# Side-chain changes in a minibinder against an AraC-type DNA-binding protein

The surface covered by the binder had two parts. One was the face of an alanine-rich helix, with a phenylalanine and a leucine toward one end and polar residues along its edge. The other was a patch around a methionine and a tryptophan further along the chain. The target was an AraC-type DNA-binding protein from Paraburkholderia, and the binder was a 77-residue minibinder that met it with two helices.

Target sequence: MSFFGGTSNRKLSTMKFMSDLAQAASAANAAAMNASCVRTGGTRALNGLRTRAGVELAIAQIHASPASDLSVAALAARACLSMWRFTVIFKGLTGESPHRYVTRVRVGHAQHLLRQGVTPVDAAQASGFYDQSHLSRSMKASCGMSPKQFQQHHTGDTSALFSSLSSASYT

Starting binder sequence: SKELEDALEEAGEELSRLLNRERGASSRFNEALDEDDEEEAEKAEKEVNELAIKIAPVFRKLVRLMKMIEEEALASA

Backbone model:
Amino acid sequence: MSFFGGTSNRKLSTMKFMSDLAQAASAANAAAMNASCVRTGGTRALNGLRTRAGVELAIAQIHASPASDLSVAALAARACLSMWRFTVIFKGLTGESPHRYVTRVRVGHAQHLLRQGVTPVDAAQASGFYDQSHLSRSMKASCGMSPKQFQQHHTGDTSALFSSLSSASYT
Amino acid sequence: SKELEDALEEAGEELSRLLNRERGASSRFNEALDEDDEEEAEKAEKEVNELAIKIAPVFRKLVRLMKMIEEEALASA
Repeated sequence: MSFFGGTSNRKLSTMKFMSDLAQAASAANAAAMNASCVRTGGTRALNGLRTRAGVELAIAQIHASPASDLSVAALAARACLSMWRFTVIFKGLTGESPHRYVTRVRVGHAQHLLRQGVTPVDAAQASGFYDQSHLSRSMKASCGMSPKQFQQHHTGDTSALFSSLSSASYT
Repeated sequence: SKELEDALEEAGEELSRLLNRERGASSRFNEALDEDDEEEAEKAEKEVNELAIKIAPVFRKLVRLMKMIEEEALASA
């Protein structure tokens, strides 16, 4: 039997518990990374070039691993920047906030999976959404359709969509 | 054991409360940025960072408790 279903899974909803664990791991990692940056003196009195490079790496991570830990806190911690400074530089480079950018990339990834017949529940999980409801709200805000509506009525070129996001000039 | 399962539930509830607060603070940060409210963004960021520090030990406690429960189950198999 799985670890999560072994003893008292009735008291701790397996889906909610797993999601809480993932979010907690993300927060703990961000705290550890922030402590490391302070400990090393902010990595050699950072200048504008190093600051920009850290944000550019975050953009690459968003496209390479849309389902991974891409909260603003986590991205900023990896770049050794405050969330505010990270966001200002990110907006300068991409034209939108990290949260909106990540959501847009994840919606595109989920749409690709939905066109392939993946269920809305599985598409949400595979694209880094908290749950199907989170994906649904994000998709309605983006294209005006629920995941189920999108899956039933859409015929798009998924290769072109991902190529456009990957090669598009958000410079 | 009942004691370990109760401890896991208690820690899980504490974690859930902290995560809800972190999610709220992160939302306020994003809203503050959309409104160009730097003061509120800094306040929200401070809260996010403080919550992450509080979440870490609760998370580690949960992981330890889950390992103990798994070990207990294996010993009784």

In the starting model, binder L15 and L19 on the first helix, together with A52, I55, A56, F59, L62 and M66 on the second, lay along the target helix from F17 to A28. Binder F29, L33, E38, E45 and V48 gathered around target M83 and W84.

All structures and binding outcomes here came from computer prediction, and none was measured at the bench. Each round applied changes to the best binder so far, called the template, and compared the variant with it.

## Round 1: E22→H and F59→Y

With E22→H and F59→Y, predicted binding improved. On the binder's first helix, E22 had only grazed target A27, whereas histidine packed against it. On the second helix, tyrosine kept the contacts that phenylalanine had made with target L21, A24 and A25. A ring may cover an alanine methyl group better than a charged carboxylate does, but neither change was tested alone. Both entered the template.

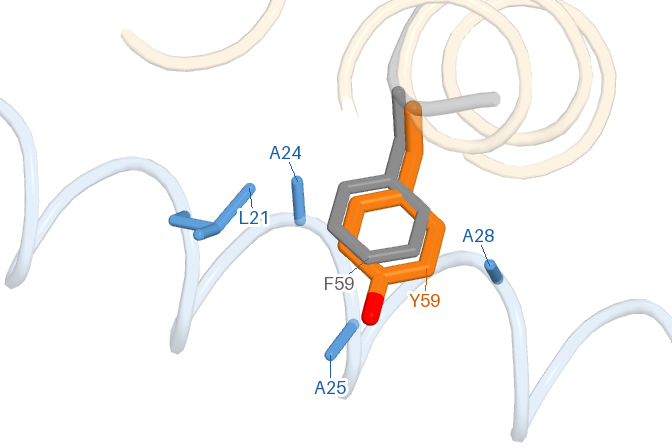
Binder F59→Y beside target L21, A24, A25 and A28, with the old side chain in gray, the new one in orange and target residues in blue. Throughout, dashed lines are the polar contacts of just the one model drawn; some don't hold up in repeat predictions, and the text doesn't count them.

## Round 2: L15→A and R23→L

The pair L15→A and R23→L was strongly disfavored by the calculation. In the template, binder L15 had rested on target A24, and binder R23 had hydrogen-bonded to target Q23. The variant could not be placed reliably on the target. Alanine has less nonpolar reach than leucine, and a leucine side chain cannot hydrogen-bond, so either loss on the first helix could have mattered. Neither change was kept.

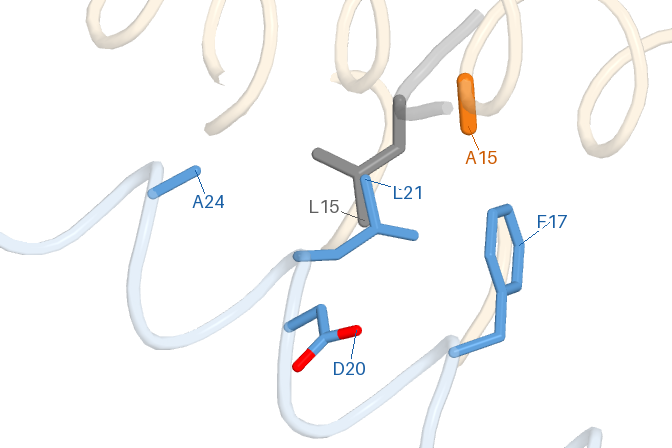
Binder L15→A with target F17, D20, L21 and A24.

## Round 3: M66→L

M66→L left predicted binding essentially unchanged. Near the end of the binder's second helix, methionine had touched target F17 and L21, while leucine reached only F17. A shorter hydrophobic side chain apparently sufficed at this edge of the interface. The template retained methionine.

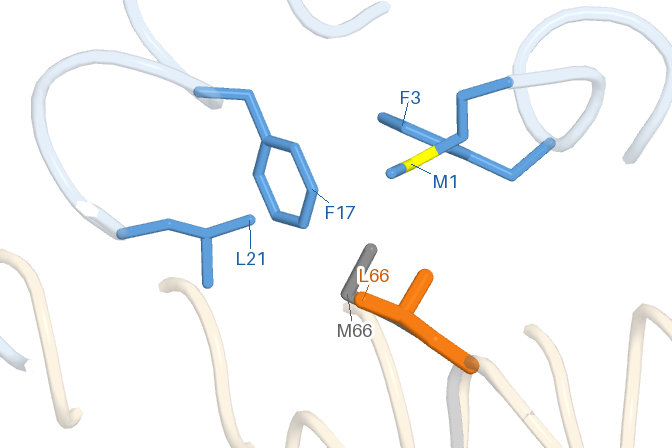
Binder M66→L near target M1, F3, F17 and L21, with the old binder superimposed on the new pose.

## Round 4: L15→Y and D34→T

After L15→Y and D34→T, the modelled interaction became much weaker. Binder L15 had packed against target A24, and binder D34, at the end of the first helix, had just brushed target R100. No dependable arrangement emerged for the variant. Tyrosine may have been too bulky for the space over the target helix, although removing a negative charge near an arginine could also have contributed. The template stayed as it was.

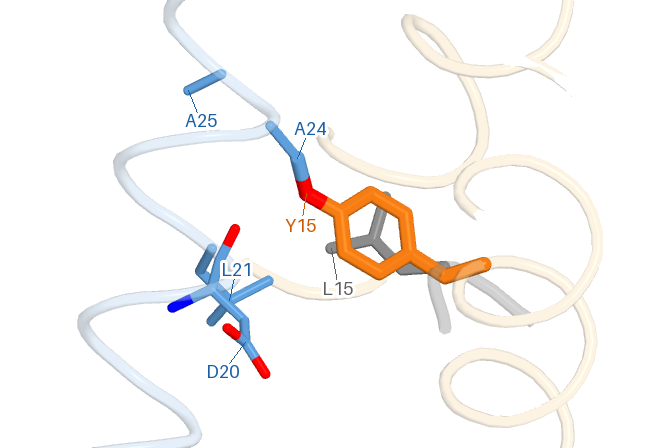
Binder L15→Y with target D20, L21, A24 and A25.

## Round 5: S16→A and Y59→M

The variant carrying S16→A and Y59→M was expected to be a weaker binder and was set aside. Binder position 16 made only marginal contact with target K16 and D20, whether as serine or alanine. Methionine at binder position 59 held on to target A24 and A25 but lost L21.

Packing also shifted elsewhere. Binder L8, L15 and L62 gained contact with target F17, D20 and L21, respectively, while binder A56 left target A28 and binder M66 left target F17. A flexible chain may have covered the flat helix face less well than a ring, though its effect was not isolated.

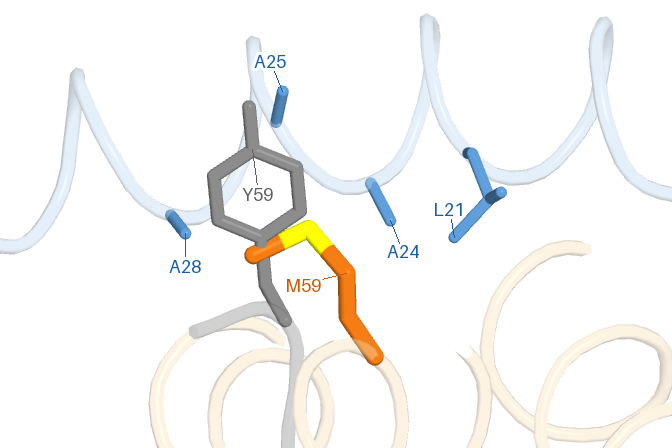
Binder Y59→M with target L21, A24, A25 and A28.

## Round 6: N30→K and I55→V

Predicted binding fell sharply with N30→K and I55→V. Binder N30 had lain at the fringe of target V72 and H99, and binder I55 had covered target A24 and A27. The variant's placement was too uncertain for new contacts to be read. Valine is a carbon smaller than isoleucine and may have left a gap over the alanines, or the long, charged lysine may have fitted poorly. Both changes were dropped.

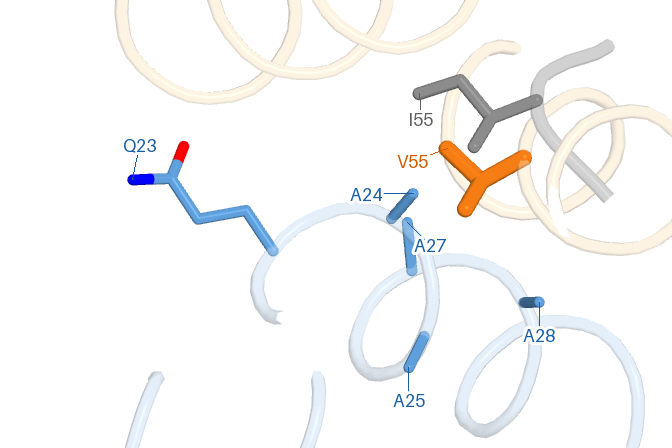
Binder I55→V near target Q23, A24, A25, A27 and A28, with the variant superimposed on the earlier design's pose.

## Round 7: L19→Q

L19→Q made the modelled interaction weaker. Like leucine, glutamine at this site on the binder's first helix packed against target D20, Q23 and A24. It also added a hydrogen bond to target Q23, and binder L15 gained contact with target L21, so the contacts alone did not explain the decline. Possibly the new bond failed to repay the cost of taking a polar amide out of water. Leucine stayed.

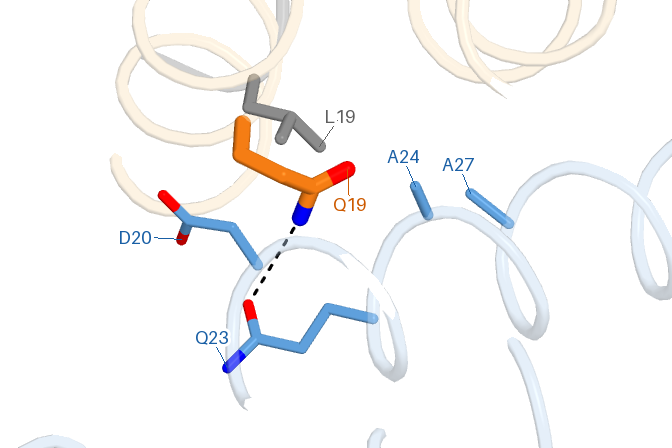
Binder L19→Q with target D20, Q23, A24 and A27.

## Round 8: I53→Y

The calculation disfavored I53→Y. From the binder's second helix, both side chains made only glancing contact with target A31. The larger ring thus added no packing, and the contacts offered no clear reason for the loss. The template kept isoleucine.

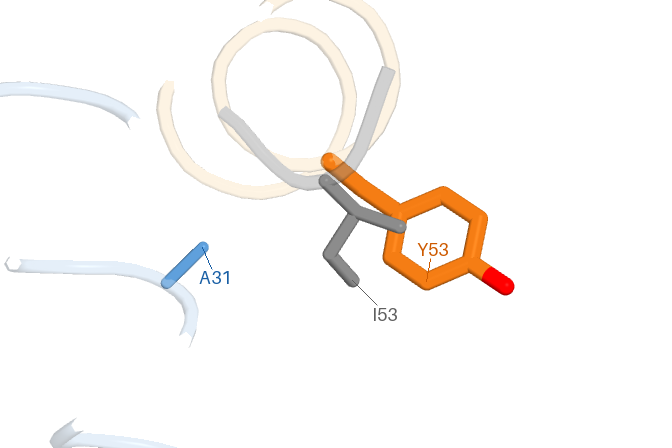
Binder I53→Y beside target A31.

## Round 9: F29→W and A56→L

Together, F29→W and A56→L greatly reduced predicted binding. Binder F29 had sat against target M83 and W84, and binder A56 against target A28. The variant had no well-defined position on the target. Both changes enlarged side chains that were already in contact, so crowding at either site was a plausible cause. Neither was carried forward.

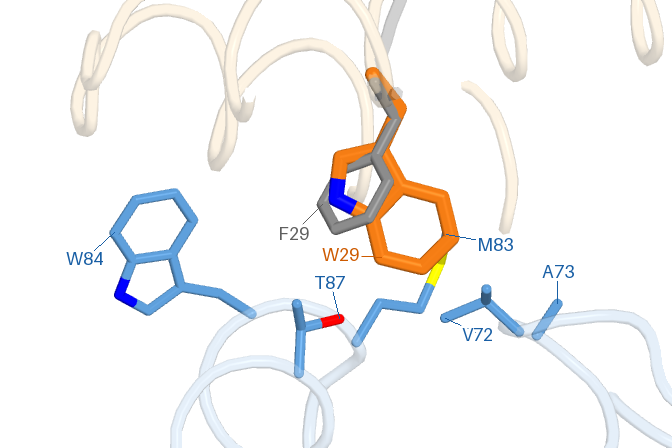
Binder F29→W near target V72, A73, M83, W84 and T87, with the variant superimposed on the earlier design's pose.

## Round 10: L19→A and Y59→M

With L19→A and Y59→M, the modelled interaction was about as strong as before, and the template was retained. Binder A19 still met target D20 and Q23 but no longer A24, while binder M59 this time kept target L21, A24 and A25.

Binder L15 gained packing against target F17 and L21, and binder S16 formed a hydrogen bond to target D20. Meanwhile, binder R23 lost its bond to target Q23, and binder I55 and A56 lost target A27 and A28, respectively. These shifts may have offset one another. Read alongside round 5, the result suggested that methionine could serve at position 59, depending on the accompanying change.

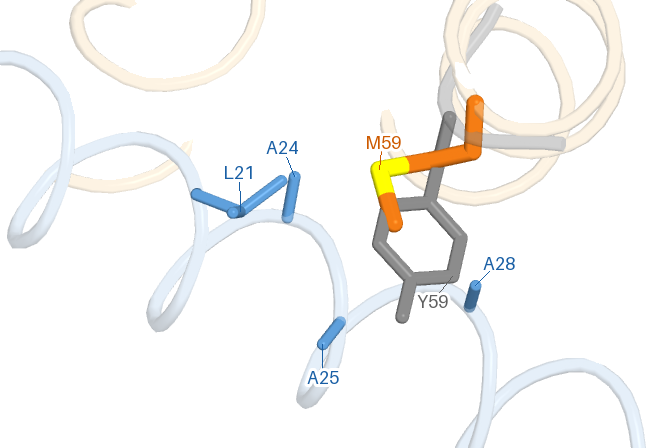
Binder Y59→M with target L21, A24, A25 and A28.

## Round 11: E42→K

E42→K strengthened the modelled interaction. Glutamate, early in the binder's second helix, had made no consistent contact with the target, whereas lysine packed against target W84. A salt bridge also appeared between D36 in the binder's loop and target K91. Lysine can lay its methylene groups along an indole ring, and its positive charge suits the electron-rich ring face, which may explain the gain. K42 joined the template.

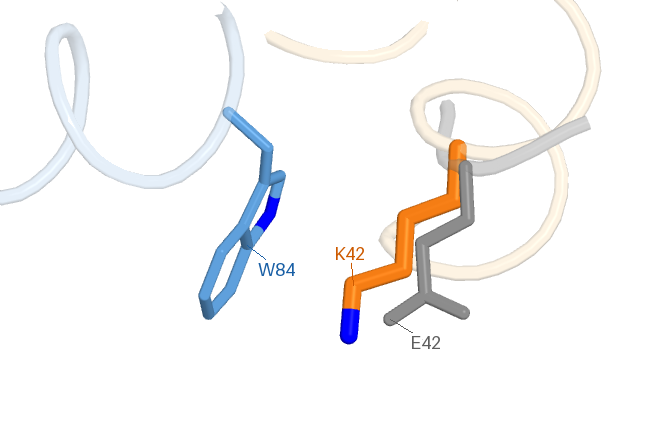
Binder E42→K beside target W84.

## Round 12: N30→Y and Y59→W

Combining N30→Y with Y59→W gave a design expected to bind far more weakly. In the template, binder N30 had packed against target H99, and binder Y59 against target L21, A24 and A25. The prediction did not settle on a trustworthy complex. Either larger aromatic group might have held the surfaces apart, but the pair could not show which. Both were discarded.

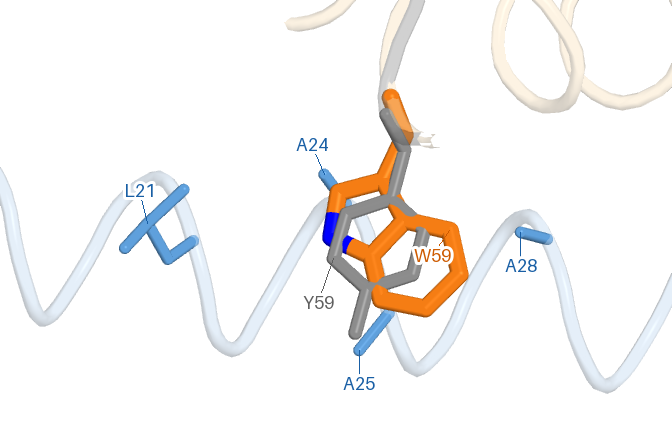
Binder Y59→W with target L21, A24, A25 and A28.

## Round 13: E9→G

E9→G made no appreciable difference to predicted binding. Neither residue, early in the binder's first helix, held a persistent contact with the target, which fitted the neutral result. Glycine generally destabilizes helices, although no such cost was evident in this comparison. The template kept glutamate.

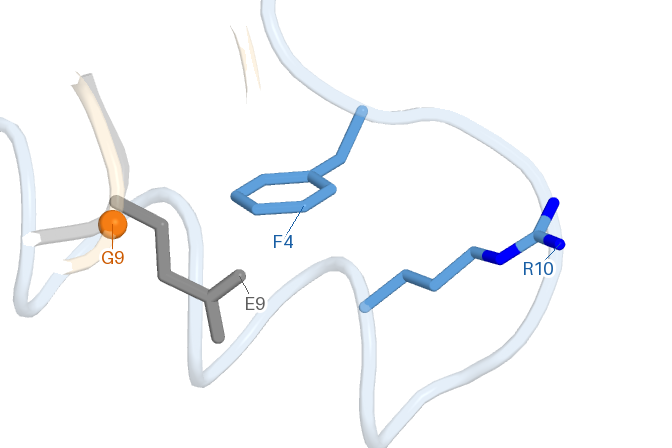
Binder E9→G with target F4 and R10.

## Round 14: L15→Y and F29→M

L15→Y with F29→M was heavily disfavored by the calculation and was not adopted. Binder L15 had contacted target A24, and binder F29 had contacted target M83 and W84, so the pair altered both parts of the interface. The resulting complex was too uncertain to interpret. Tyrosine at position 15 had also featured in the large loss of round 4, which cast suspicion on its bulk, but removing the ring at position 29 could have been costly too.

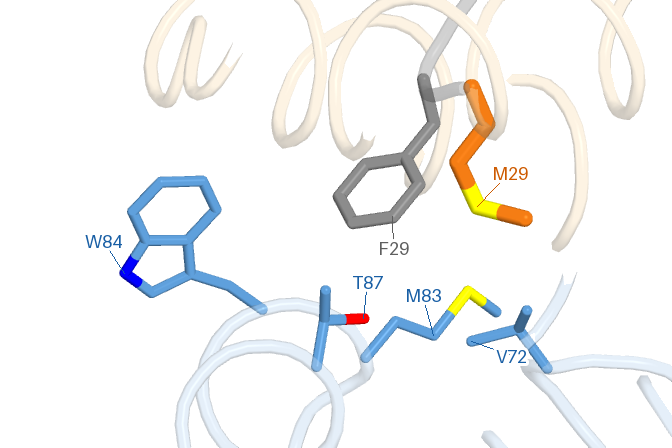
Binder F29→M with target V72, M83, W84 and T87.

## Round 15: L62→I and M66→L

Predicted binding stayed about level after L62→I and M66→L. Binder I62 kept the contact with target F17 and added target L21, while binder L66 again kept F17 and gave up L21. Binder L15 also gained contact with target D20. This end of the second helix seemed to tolerate exchanges among similar hydrophobic residues. The template was left alone.

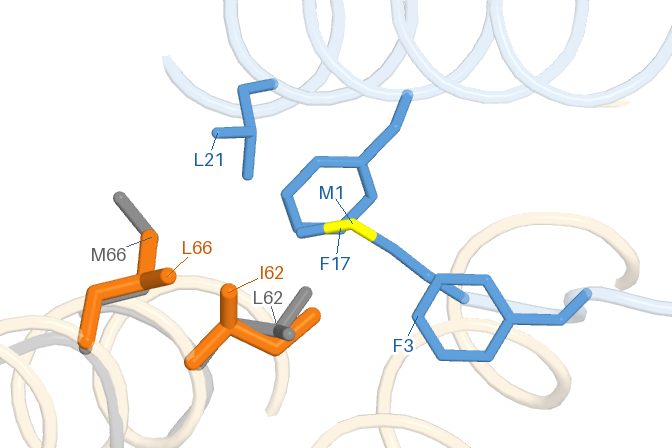
Binder L62→I and M66→L with target M1, F3, F17 and L21.

## Round 16: L33→A and V63→L

With L33→A and V63→L, the modelled interaction became much stronger. Binder L33 had packed against target T87, whereas A33 instead made a backbone hydrogen bond to target K91. Binder position 63 had no lasting target contact before or after.

New hydrogen bonds joined binder D34 to target S97 and the backbone of binder L19 to target Q23. A close approach between the positive charges of binder R23 and target K16 also disappeared. The smaller alanine may have let the first helix settle more favorably, while L63 may have adjusted packing within the binder. Neither could be credited alone, and both were kept.

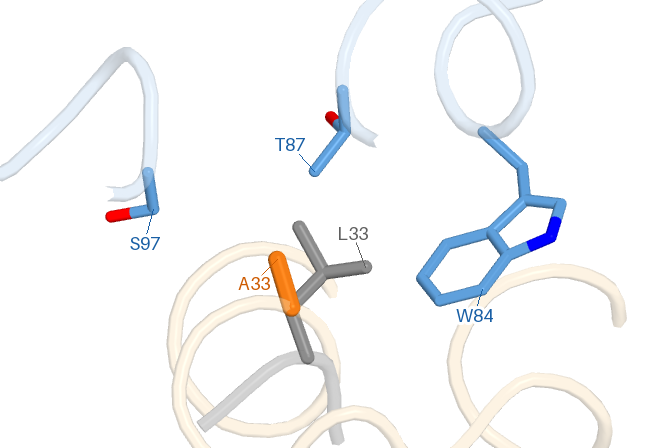
Binder L33→A with target W84, T87 and S97.

## The final design

The round 16 variant ranked highest and was expected to be a far stronger binder than the starting design. It carried E22→H, L33→A, E42→K, F59→Y and V63→L, and its interface was predicted with confidence.

Final binder sequence: SKELEDALEEAGEELSRLLNRHRGASSRFNEAADEDDEEEAKKAEKEVNELAIKIAPVYRKLLRLMKMIEEEALASA

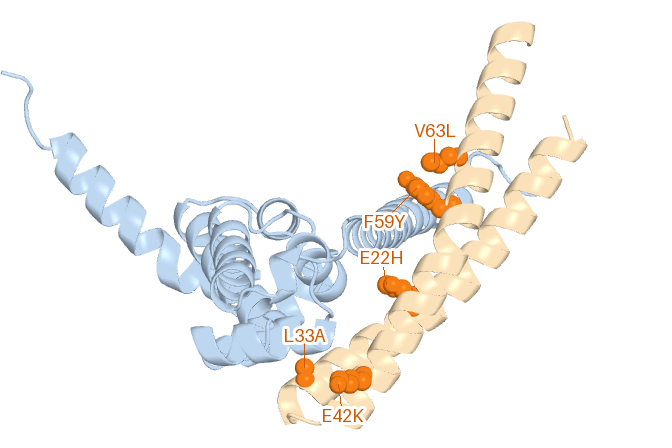
The whole final complex, with the target in pale blue, the binder in pale orange and side chains that differ from the start as orange spheres.

## What the predictions favored against this target

Over the target's alanine-rich helix, the predictions favored closely fitted, mostly nonpolar side chains: binder L15, I55 and the small A52 and A56, with rings at H22 and Y59. Binder position 19 did better as leucine than as glutamine, although alanine was tolerated alongside M59. Near target F17, the medium-sized hydrophobic residues tried at binder positions 62 and 66 served about equally well.

Around target M83 and W84, the favored design placed aromatic F29, nonpolar V48 and the long, positive K42, while binder E45, which was never varied, hydrogen-bonded to the target backbone. Nearby, a small residue at binder position 33 was favored together with L63, and the acidic binder residues D34 and D36 paired with target R100 and K91.

The calculations argued against tyrosine at binder position 53 and, most strongly, against the pairs that replaced L15, F29 or N30. Those pairs also included shortening I55, enlarging A56 or Y59, and removing the charge of R23 or D34, so each of these remained a possible cause. Overall, the predictions favored preserving the fit of the nonpolar center, avoiding much added bulk there, and building complementary contacts around its rim.